# Mutating a nanobody against a phage ABA sandwich domain

The starting design is a 120-residue nanobody that finds no reliable resting place on its target, a bacterial phage ABA sandwich domain-containing protein. All structures and binding outcomes here are computed, not measured.

Target sequence: MHPEIRKILSQKDIEWYGDLEDDCSARWAGLILRAEMMDDDRWWWAVSDAKNDLLEIDSSNNHDLICKTATSARTRAETAAKEYIHSFLGL

Starting nanobody: QVQLQESGGGLVQAGGSLRLSCAASGSLGSDYAAGWYRQAPGKEREQVAGITSDGTTNYADSVKGRFTISRDNDTVYLQMNSLKPEDTAVYYCAALVLDKSGRSSLDLYWGQGTQVTVSS

Modelled complex:
């Protein structure tokens, strides 16, 4: 694997923008990550393809675990995005 | 800005073969990974095959031994042998490209898809 690709895949500090305590998003590796507060102590997150609106890769709707904090929602979205890229690359 | 275009889809009888091609509108460089995905009606899109920049390949269990991914410069191929009706789907190619302009970044590109129909 090219060393620069490995560096990008190991990135720990994905930059999030918007209101980090309400509705925020990130762009990473051609993906869009979203985290949004639905109710007190209930957050939604999703990962989608930035260039293909028909492809939702994963979201909190596909899991039984409820995210209670903004940080938890962002972490779950980042994990799903990284797993998708690793799986895509066969790593 | 790169665009990917699939070709080689079509109708084939069970047991037959098809070869899909994925051409890029510009250079992908030497440092890209690529893959083929498929989506049948009413089902989620699934990875079929992937190839990394160093040539390492991986396959879904359902196609191992029948499908072969390869690449040649900026073209990615999927050789599909011993086709089955359950392989019927729209096939998408995708490339994860290292962009070295400015700060290094990865960009994921998708093709528009090509229909493969395997009849009994």
């Amino acid at each position: 694997m090219h060393p620069e690709i490995r560096k990008i895949l190991s990135q720990k500090d994905i930059e999030w923008y918007g209101d980090l305590e309400d509705d925020c998003s990130a762009r990473w590796a051609g993906l869009i990550l979203r985290a949004e507060m639905m109710d007190d102590d209930r957050w939604w997150w999703a990962v989608s393809d930035a260039k293909n609106d028909l492809l939702e890769i994963d979201s909190s709707n596909n899991h039984d675990l409820i995210c209670k904090t903004a940080t938890s929602a962002r972490t779950r979205a980042e994990t799903a995005a990284k797993e998708y890229i690793h799986s895509f690359l066969g790593l | 800005q790169v665009q990917l275009q699939e070709s080689g889809g079509g109708l084939v009888q069970a047991g037959g073969s098809l070869r899909l091609s994925c051409a890029a509108s510009g250079s992908l460089g030497s440092d890209y990974a690529a893959g083929w995905y498929r989506q049948a009606p009413g089902k989620e899109r699934e990875q079929v095959a992937g190839i990394t920049s160093d040539g390492t390949t991986n396959y879904a269990d359902s196609v191992k031994g029948r499908f072969t991914i390869s690449r040649d410069n900026d073209t990615v191929y999927l050789q599909m042998n011993s086709l089955k009706p359950e392989d019927t789907a729209v096939y998408y190619c995708a490339a994860l490209v290292l962009d070295k302009s400015g700060r290094s970044s990865l960009d994921l590109y998708w093709g528009q898809g090509t229909q493969v129909t395997v009849s009994s």

Numbering runs sequentially along each chain rather than by an antibody scheme, and residues are the nanobody's unless marked as the target's. Each variant is made from and compared with the baseline, the best design so far.

## D54L, A95M and L96V

Q: What happens when D54L in CDR2 joins A95M and L96V in CDR3?

A: The combination is computed to be unfavorable. It removes a negative charge and reshapes neighboring nonpolar side chains, but neither design docks reliably, so no contact explains the decline.

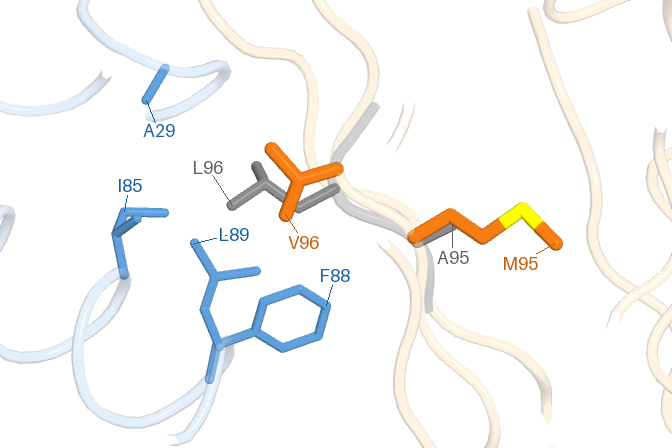
A95M and L96V near target Ala29, Ile85, Phe88 and Leu89, with old side chains gray, new ones orange and target residues blue. Each close-up shows one of several predicted models, with close polar atoms joined by dashes; the description keeps to bonds found in a majority of the models.

## T52W, L98D and S104A

Q: How does T52W in CDR2 fare with L98D and S104A in CDR3?

A: These mutations are computed to be unfavorable. A large aromatic ring arrives, an acid replaces a leucine and a serine loses its hydroxyl. The pose remains uncertain, and their effects cannot be separated.

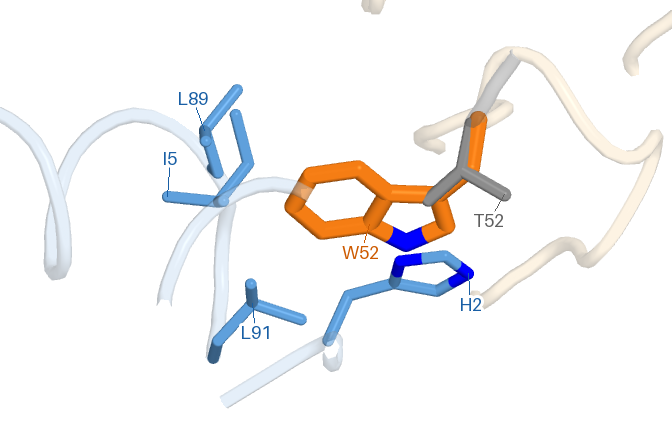
T52W near target His2, Ile5, Leu89 and Leu91, with the old binder overlaid on the new pose.

## L96S and L108P

Q: What comes of replacing two CDR3 leucines through L96S and L108P?

A: The computed result is unfavorable. Serine gives up nonpolar surface and proline restricts the backbone. Either could matter, though there is no dependable interface to inspect.

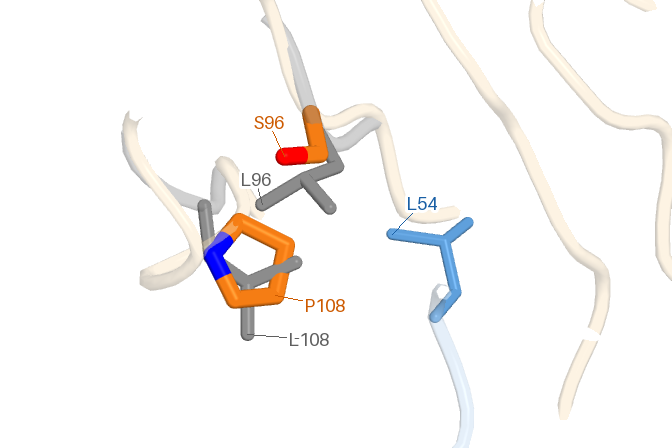
L96S and L108P with target Leu54, the old binder overlaid on the new pose.

## S105T

Q: What does S105T do in CDR3?

A: It is computed to be about neutral and is not kept. Threonine retains the hydroxyl and adds a methyl group, leaving the nanobody's placement unresolved.

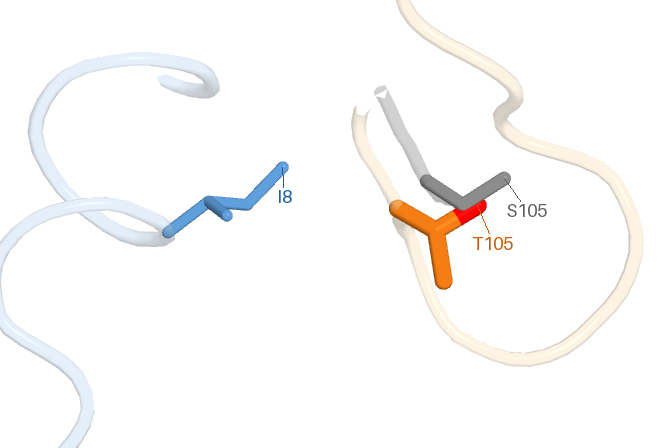
S105T beside target Ile8.

## S53N and L98R

Q: How do S53N in CDR2 and L98R in CDR3 perform?

A: Together they are computed to be unfavorable. Both variants that put a charge at position 98 fall behind, which may reflect a preference for leucine, but each carries other mutations and lacks a trustworthy pose.

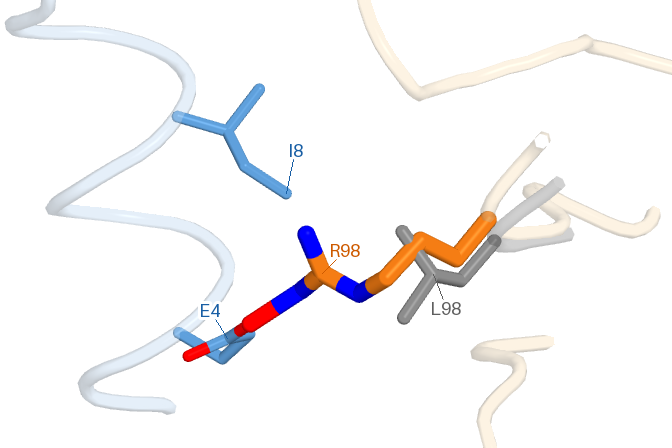
L98R near target Glu4 and Ile8, with the old binder overlaid on the new pose.

## S53G and L106F

Q: What follows from S53G in CDR2 with L106F in CDR3?

A: The pair is computed to be unfavorable. Glycine makes a backbone more flexible and phenylalanine adds bulk, but without a settled pose the cause stays open.

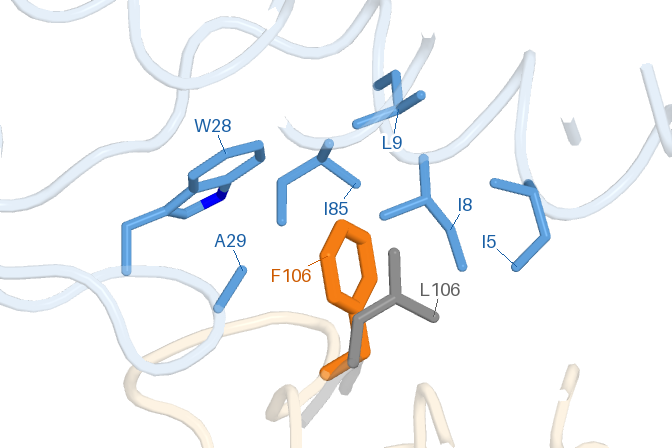
L106F among target Ile5, Ile8, Leu9, Trp28, Ala29 and Ile85.

## L96V

Q: How does L96V in CDR3 fare alone?

A: By itself it is computed to be unfavorable. Valine is shorter than leucine and branches closer to the backbone, so position 96 may need reach. No reliable contacts are available to confirm this.

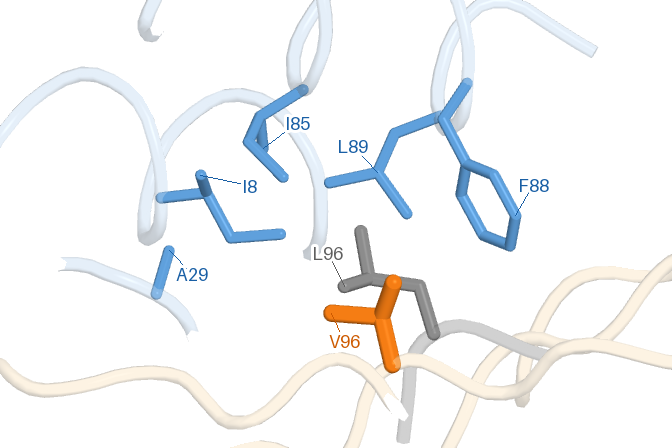
L96V near target Ile8, Ala29, Ile85, Phe88 and Leu89.

## N58R, L106P and L108G

Q: What about N58R in CDR2 with L106P and L108G in CDR3?

A: This variant is computed to be unfavorable, so the starting design remains the baseline. Losing both leucines removes potential packing surface and may reshape the loop, although the docking is too uncertain to tell.

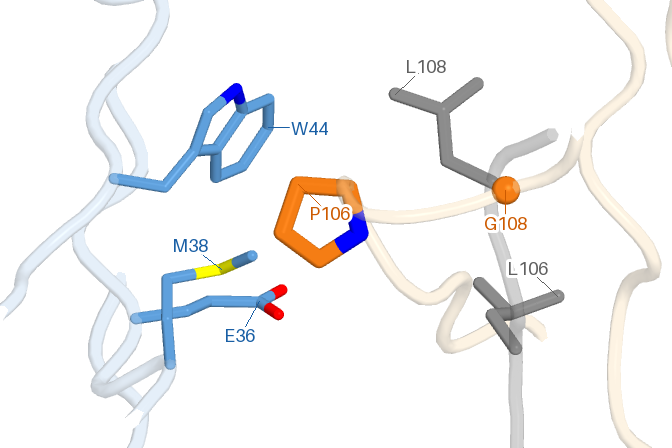
L106P and L108G with target Glu36, Met38 and Trp44, the old binder overlaid on the new pose.

## T56S and D99R

Q: What is the effect of T56S in CDR2 with D99R in CDR3?

A: The pair is computed to be favorable and is carried forward as the new baseline. The nanobody now takes a defined pose, yet neither Ser56 nor Arg99 touches the target consistently, so their contacts do not explain the gain. The charge reversal at 99 or the lost methyl at 56 might act indirectly through loop shape.

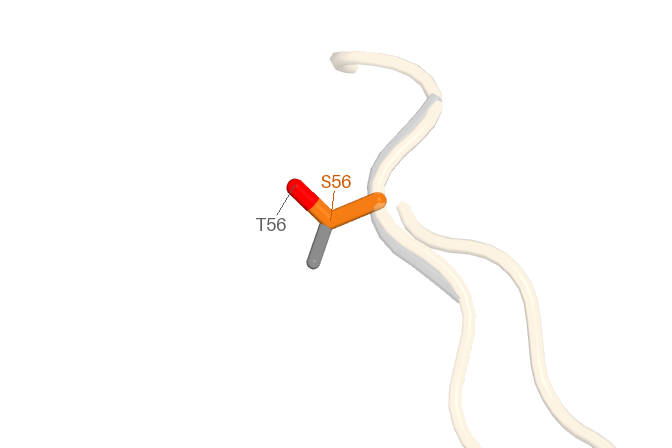
T56S with the old binder overlaid on the new pose and no target residue near enough to draw.

## S53G and L106F

Q: How do S53G and L106F fare on this new baseline?

A: Here they are computed to be strongly unfavorable. In the baseline, Ser53 only grazes target His2, while Leu106 rests against target Ile5 and Ile8 in a helix. The variant loses its defined pose. A rigid ring may fit these branched side chains poorly, though the glycine could also be responsible.

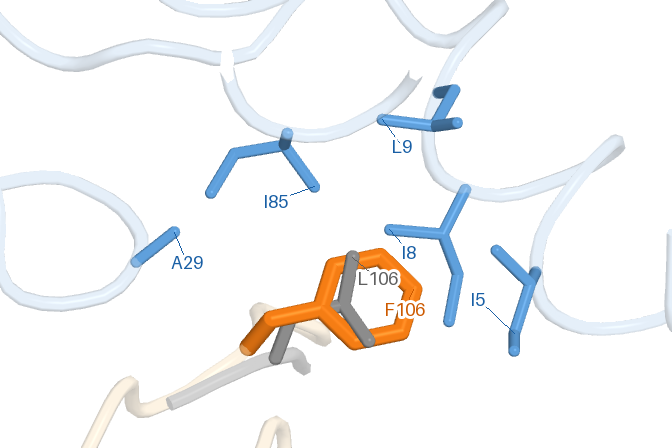
L106F near target Ile5, Ile8, Leu9, Ala29 and Ile85.

## K100R and L108Y

Q: What do K100R and L108Y do together in CDR3?

A: Their computed effect is strongly unfavorable. Beforehand, Lys100 brushes target His2, and Leu108 lies against target Ile85 and Phe88 while making a backbone-to-backbone hydrogen bond with target Ala29. Afterward, no reliable pose remains. Position 108 has more to lose, making it the likelier cause.

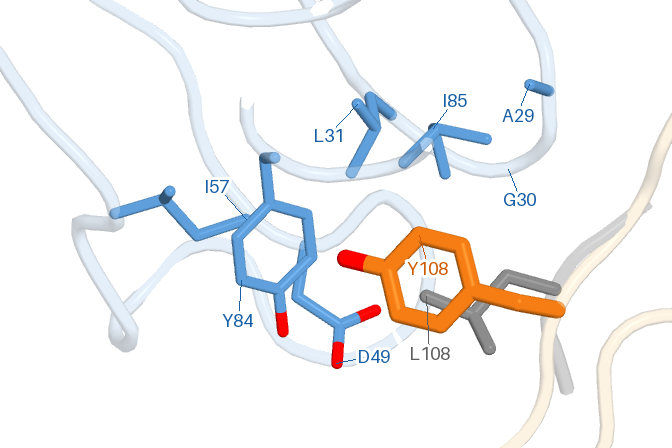
L108Y near target Ala29, Gly30, Leu31, Asp49, Tyr84 and Ile85.

## L108Y

Q: What happens with L108Y alone?

A: The single mutation is computed to be strongly unfavorable. It is enough to unsettle the pose without K100R. In this sequence, the larger tyrosine apparently cannot take over leucine's fit against target Ile85 and Phe88.

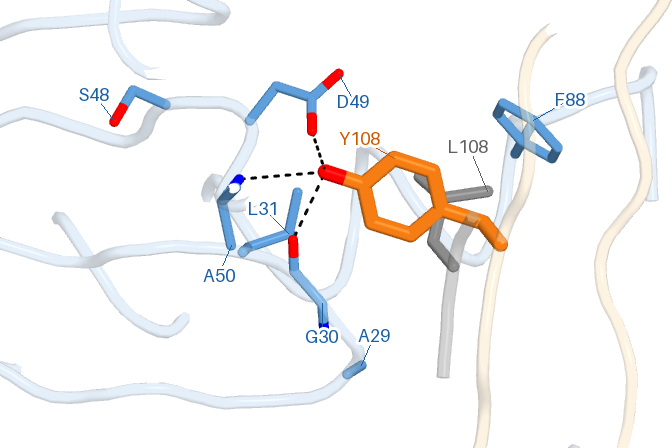
L108Y near target Ala29, Gly30, Leu31, Asp49 and Phe88.

## D31Y, L96M and L108Y

Q: And if L108Y comes with D31Y in CDR1 and L96M in CDR3?

A: The trio is computed to be favorable, and all three mutations enter the baseline. Tyr108 keeps leucine's contacts with target Ile85 and Phe88 and extends to target Gly30, Leu31 and Tyr84. It hydrogen-bonds to the backbone of target Ala29, while its own backbone bonds to target Lys51. Met96 sits against target Ile85 and Phe88, as Leu96 does in the previous baseline.

Tyr31 has no consistent contact, whereas Asp31 skims target His2. Neighboring Tyr32, however, now meets target His2, Ile5 and Leu91. Elsewhere, Tyr37 loses its packing against target Phe88, as does Ser104 against target Glu4 and Ile8.

Since L108Y alone is a large setback, one or both partners change the outcome. Flexible Met96 shares target neighbors with Tyr108 and may make room for its ring, but no variant isolates that effect.

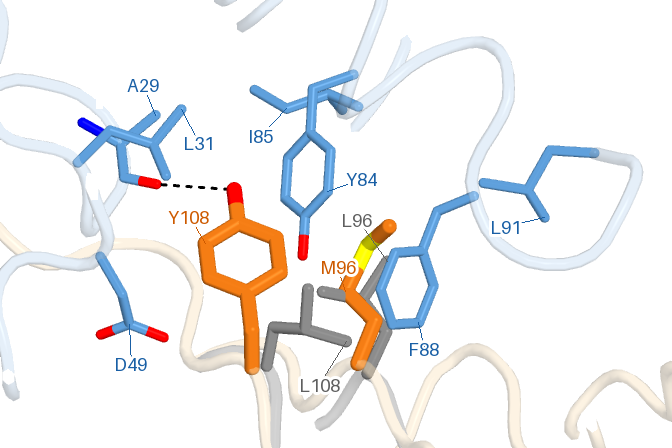
L108Y and L96M near target Ala29, Leu31, Tyr84, Ile85 and Phe88, with the old binder overlaid on the new pose.

## A95Y, R103W and L106Y

Q: How does CDR3 respond to the aromatic mutations A95Y, R103W and L106Y?

A: They are computed to be strongly unfavorable. Ala95 has only a glancing contact with target Phe88 and Arg103 has no lasting one, but Leu106 nestles among target Ile5, Ile8, Ala29 and Ile85. With the new rings, placement becomes uncertain. Crowding at 106 or 95 is plausible, though unproven.

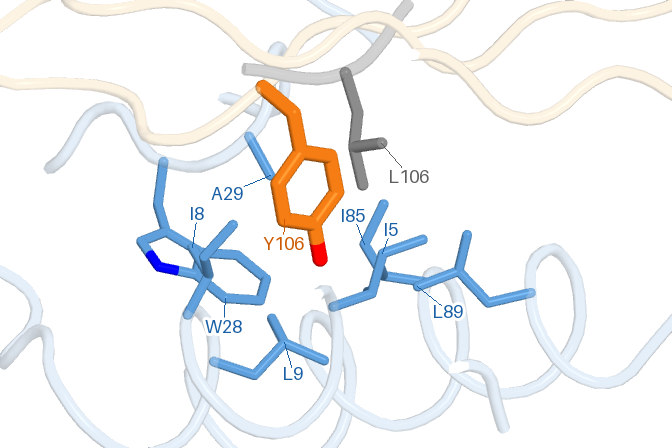
L106Y among target Ile5, Ile8, Leu9, Trp28, Ala29, Ile85 and Leu89.

## L98G and L106F

Q: What results from pairing L98G with L106F in CDR3?

A: The computed outcome is unfavorable by a wide margin. Leu98 normally covers target His2, Glu4 and Ile5, next to the nonpolar patch holding Leu106. The variant removes one side chain, enlarges the other and no longer docks convincingly. Every variant replacing Leu106 falls behind, suggesting that leucine suits this patch, although it is never changed alone.

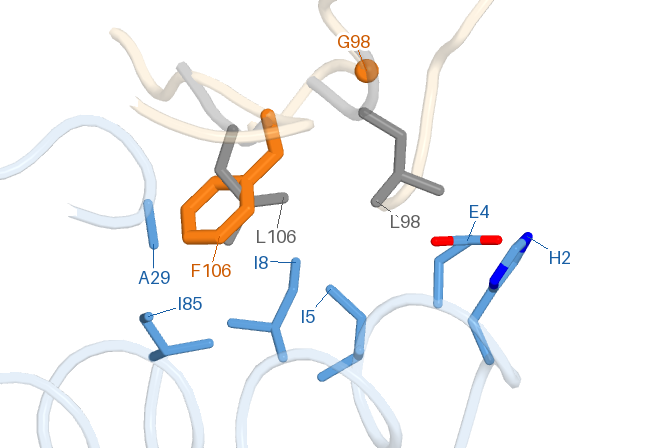
L98G and L106F near target His2, Glu4, Ile5, Ile8, Ala29 and Ile85, with the variant overlaid on the earlier pose.

## L106R, D107E and Y108F

Q: How do the adjacent CDR3 mutations L106R, D107E and Y108F fare?

A: This set is computed to be strongly unfavorable, with no dependable pose. Arginine brings a charge to Leu106's nonpolar surroundings, and phenylalanine lacks the hydroxyl with which Tyr108 can bond to target Ala29. Either could explain the drop. Asp107 scarcely meets target Lys51, so lengthening it seems a less likely cause.

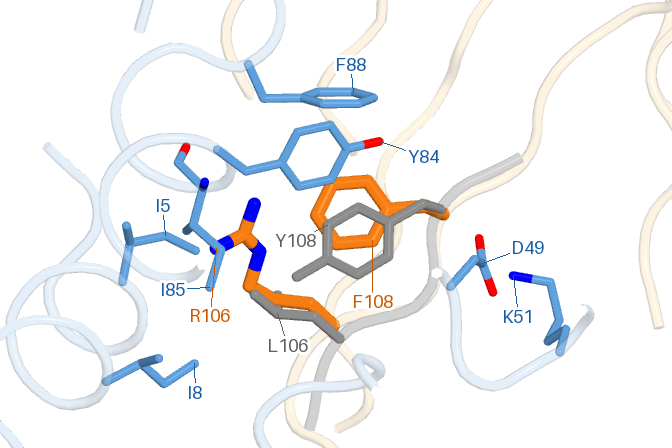
L106R and Y108F near target Ile5, Ile8, Lys51, Tyr84, Ile85 and Phe88, with the variant overlaid on the earlier pose.

## S105T

Q: What does S105T do on the current baseline?

A: This time it is computed to be favorable and is kept. Ser105 lightly touches target Ile8, Ala29 and Gly30, whereas Thr105 hydrogen-bonds to the backbone of target Gly30. In CDR1, Tyr31 now settles against target His2 and Ile5, while Tyr32 leaves them and target Leu91. Threonine's branching may orient its hydroxyl, a benefit that perhaps requires a seated loop. That would fit its neutral result in the starting design.

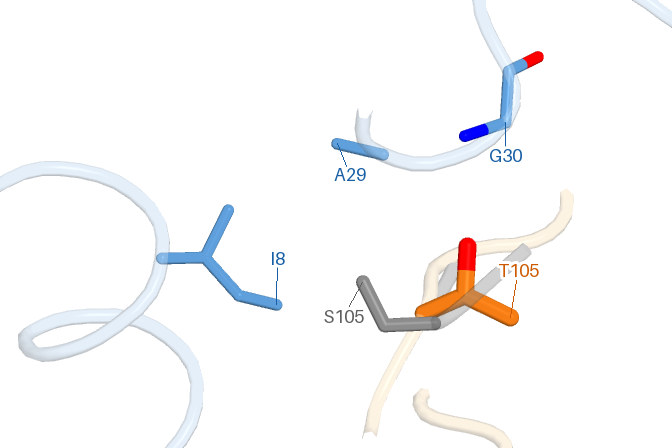
S105T beside target Ile8, Ala29 and Gly30.

## D31Y, T56S, L96M, D99R, S105T and L108Y together

The best design carries these six mutations. It is computed to be far more favorable than the start, with a confidently predicted interface.

Final nanobody: QVQLQESGGGLVQAGGSLRLSCAASGSLGSYYAAGWYRQAPGKEREQVAGITSDGSTNYADSVKGRFTISRDNDTVYLQMNSLKPEDTAVYYCAAMVLRKSGRSTLDYYWGQGTQVTVSS

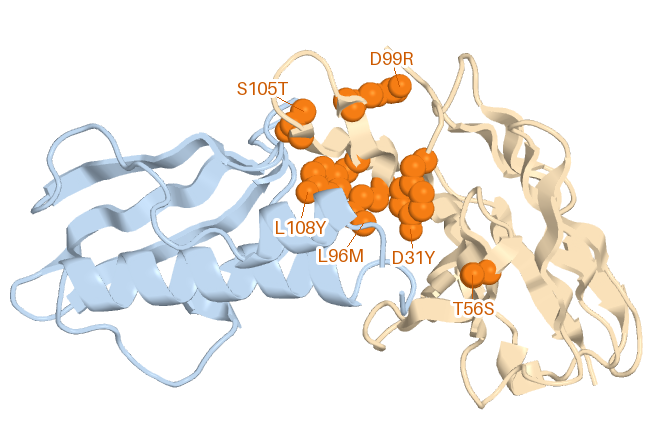
The whole complex, with the target pale blue, the nanobody pale orange and side chains that differ from the start as orange spheres.

## What the target wants from a binder

The predictions favor a nonpolar CDR3 core against the target's helices. Leu106 meets target Ile5, Ile8 and Ile85, Leu98 covers target His2 and Glu4, and a long, flexible Met96 shares target Ile85 and Phe88 with Tyr108. Tyrosine at 108 offers broad packing and hydrogen bonding, but is favored only with Met96 and Tyr31 present, the latter resting on target His2 and Ile5.

Around this core, the predictions favor polar partners. Thr105 bonds to the backbone of target Gly30, while Lys100 forms a salt bridge and Ser104 a hydrogen bond with target Glu4. Asn58 and framework residues Tyr37 and Gln47 bond to the target's C-terminal backbone, Ala33 and Thr52 meet target Leu91, and Trp110 engages target Tyr84 and Phe88. Most of these contacts are not tested individually.

The predictions disfavor shortening position 96 and introducing Tyr108 alone. On the weaker evidence of combined mutations, they also discourage charge or glycine at 98, and aromatic rings, proline or arginine at 106. Because the same mutation can fare differently as the rest of the binder changes, each preference holds best in the sequence where it is seen.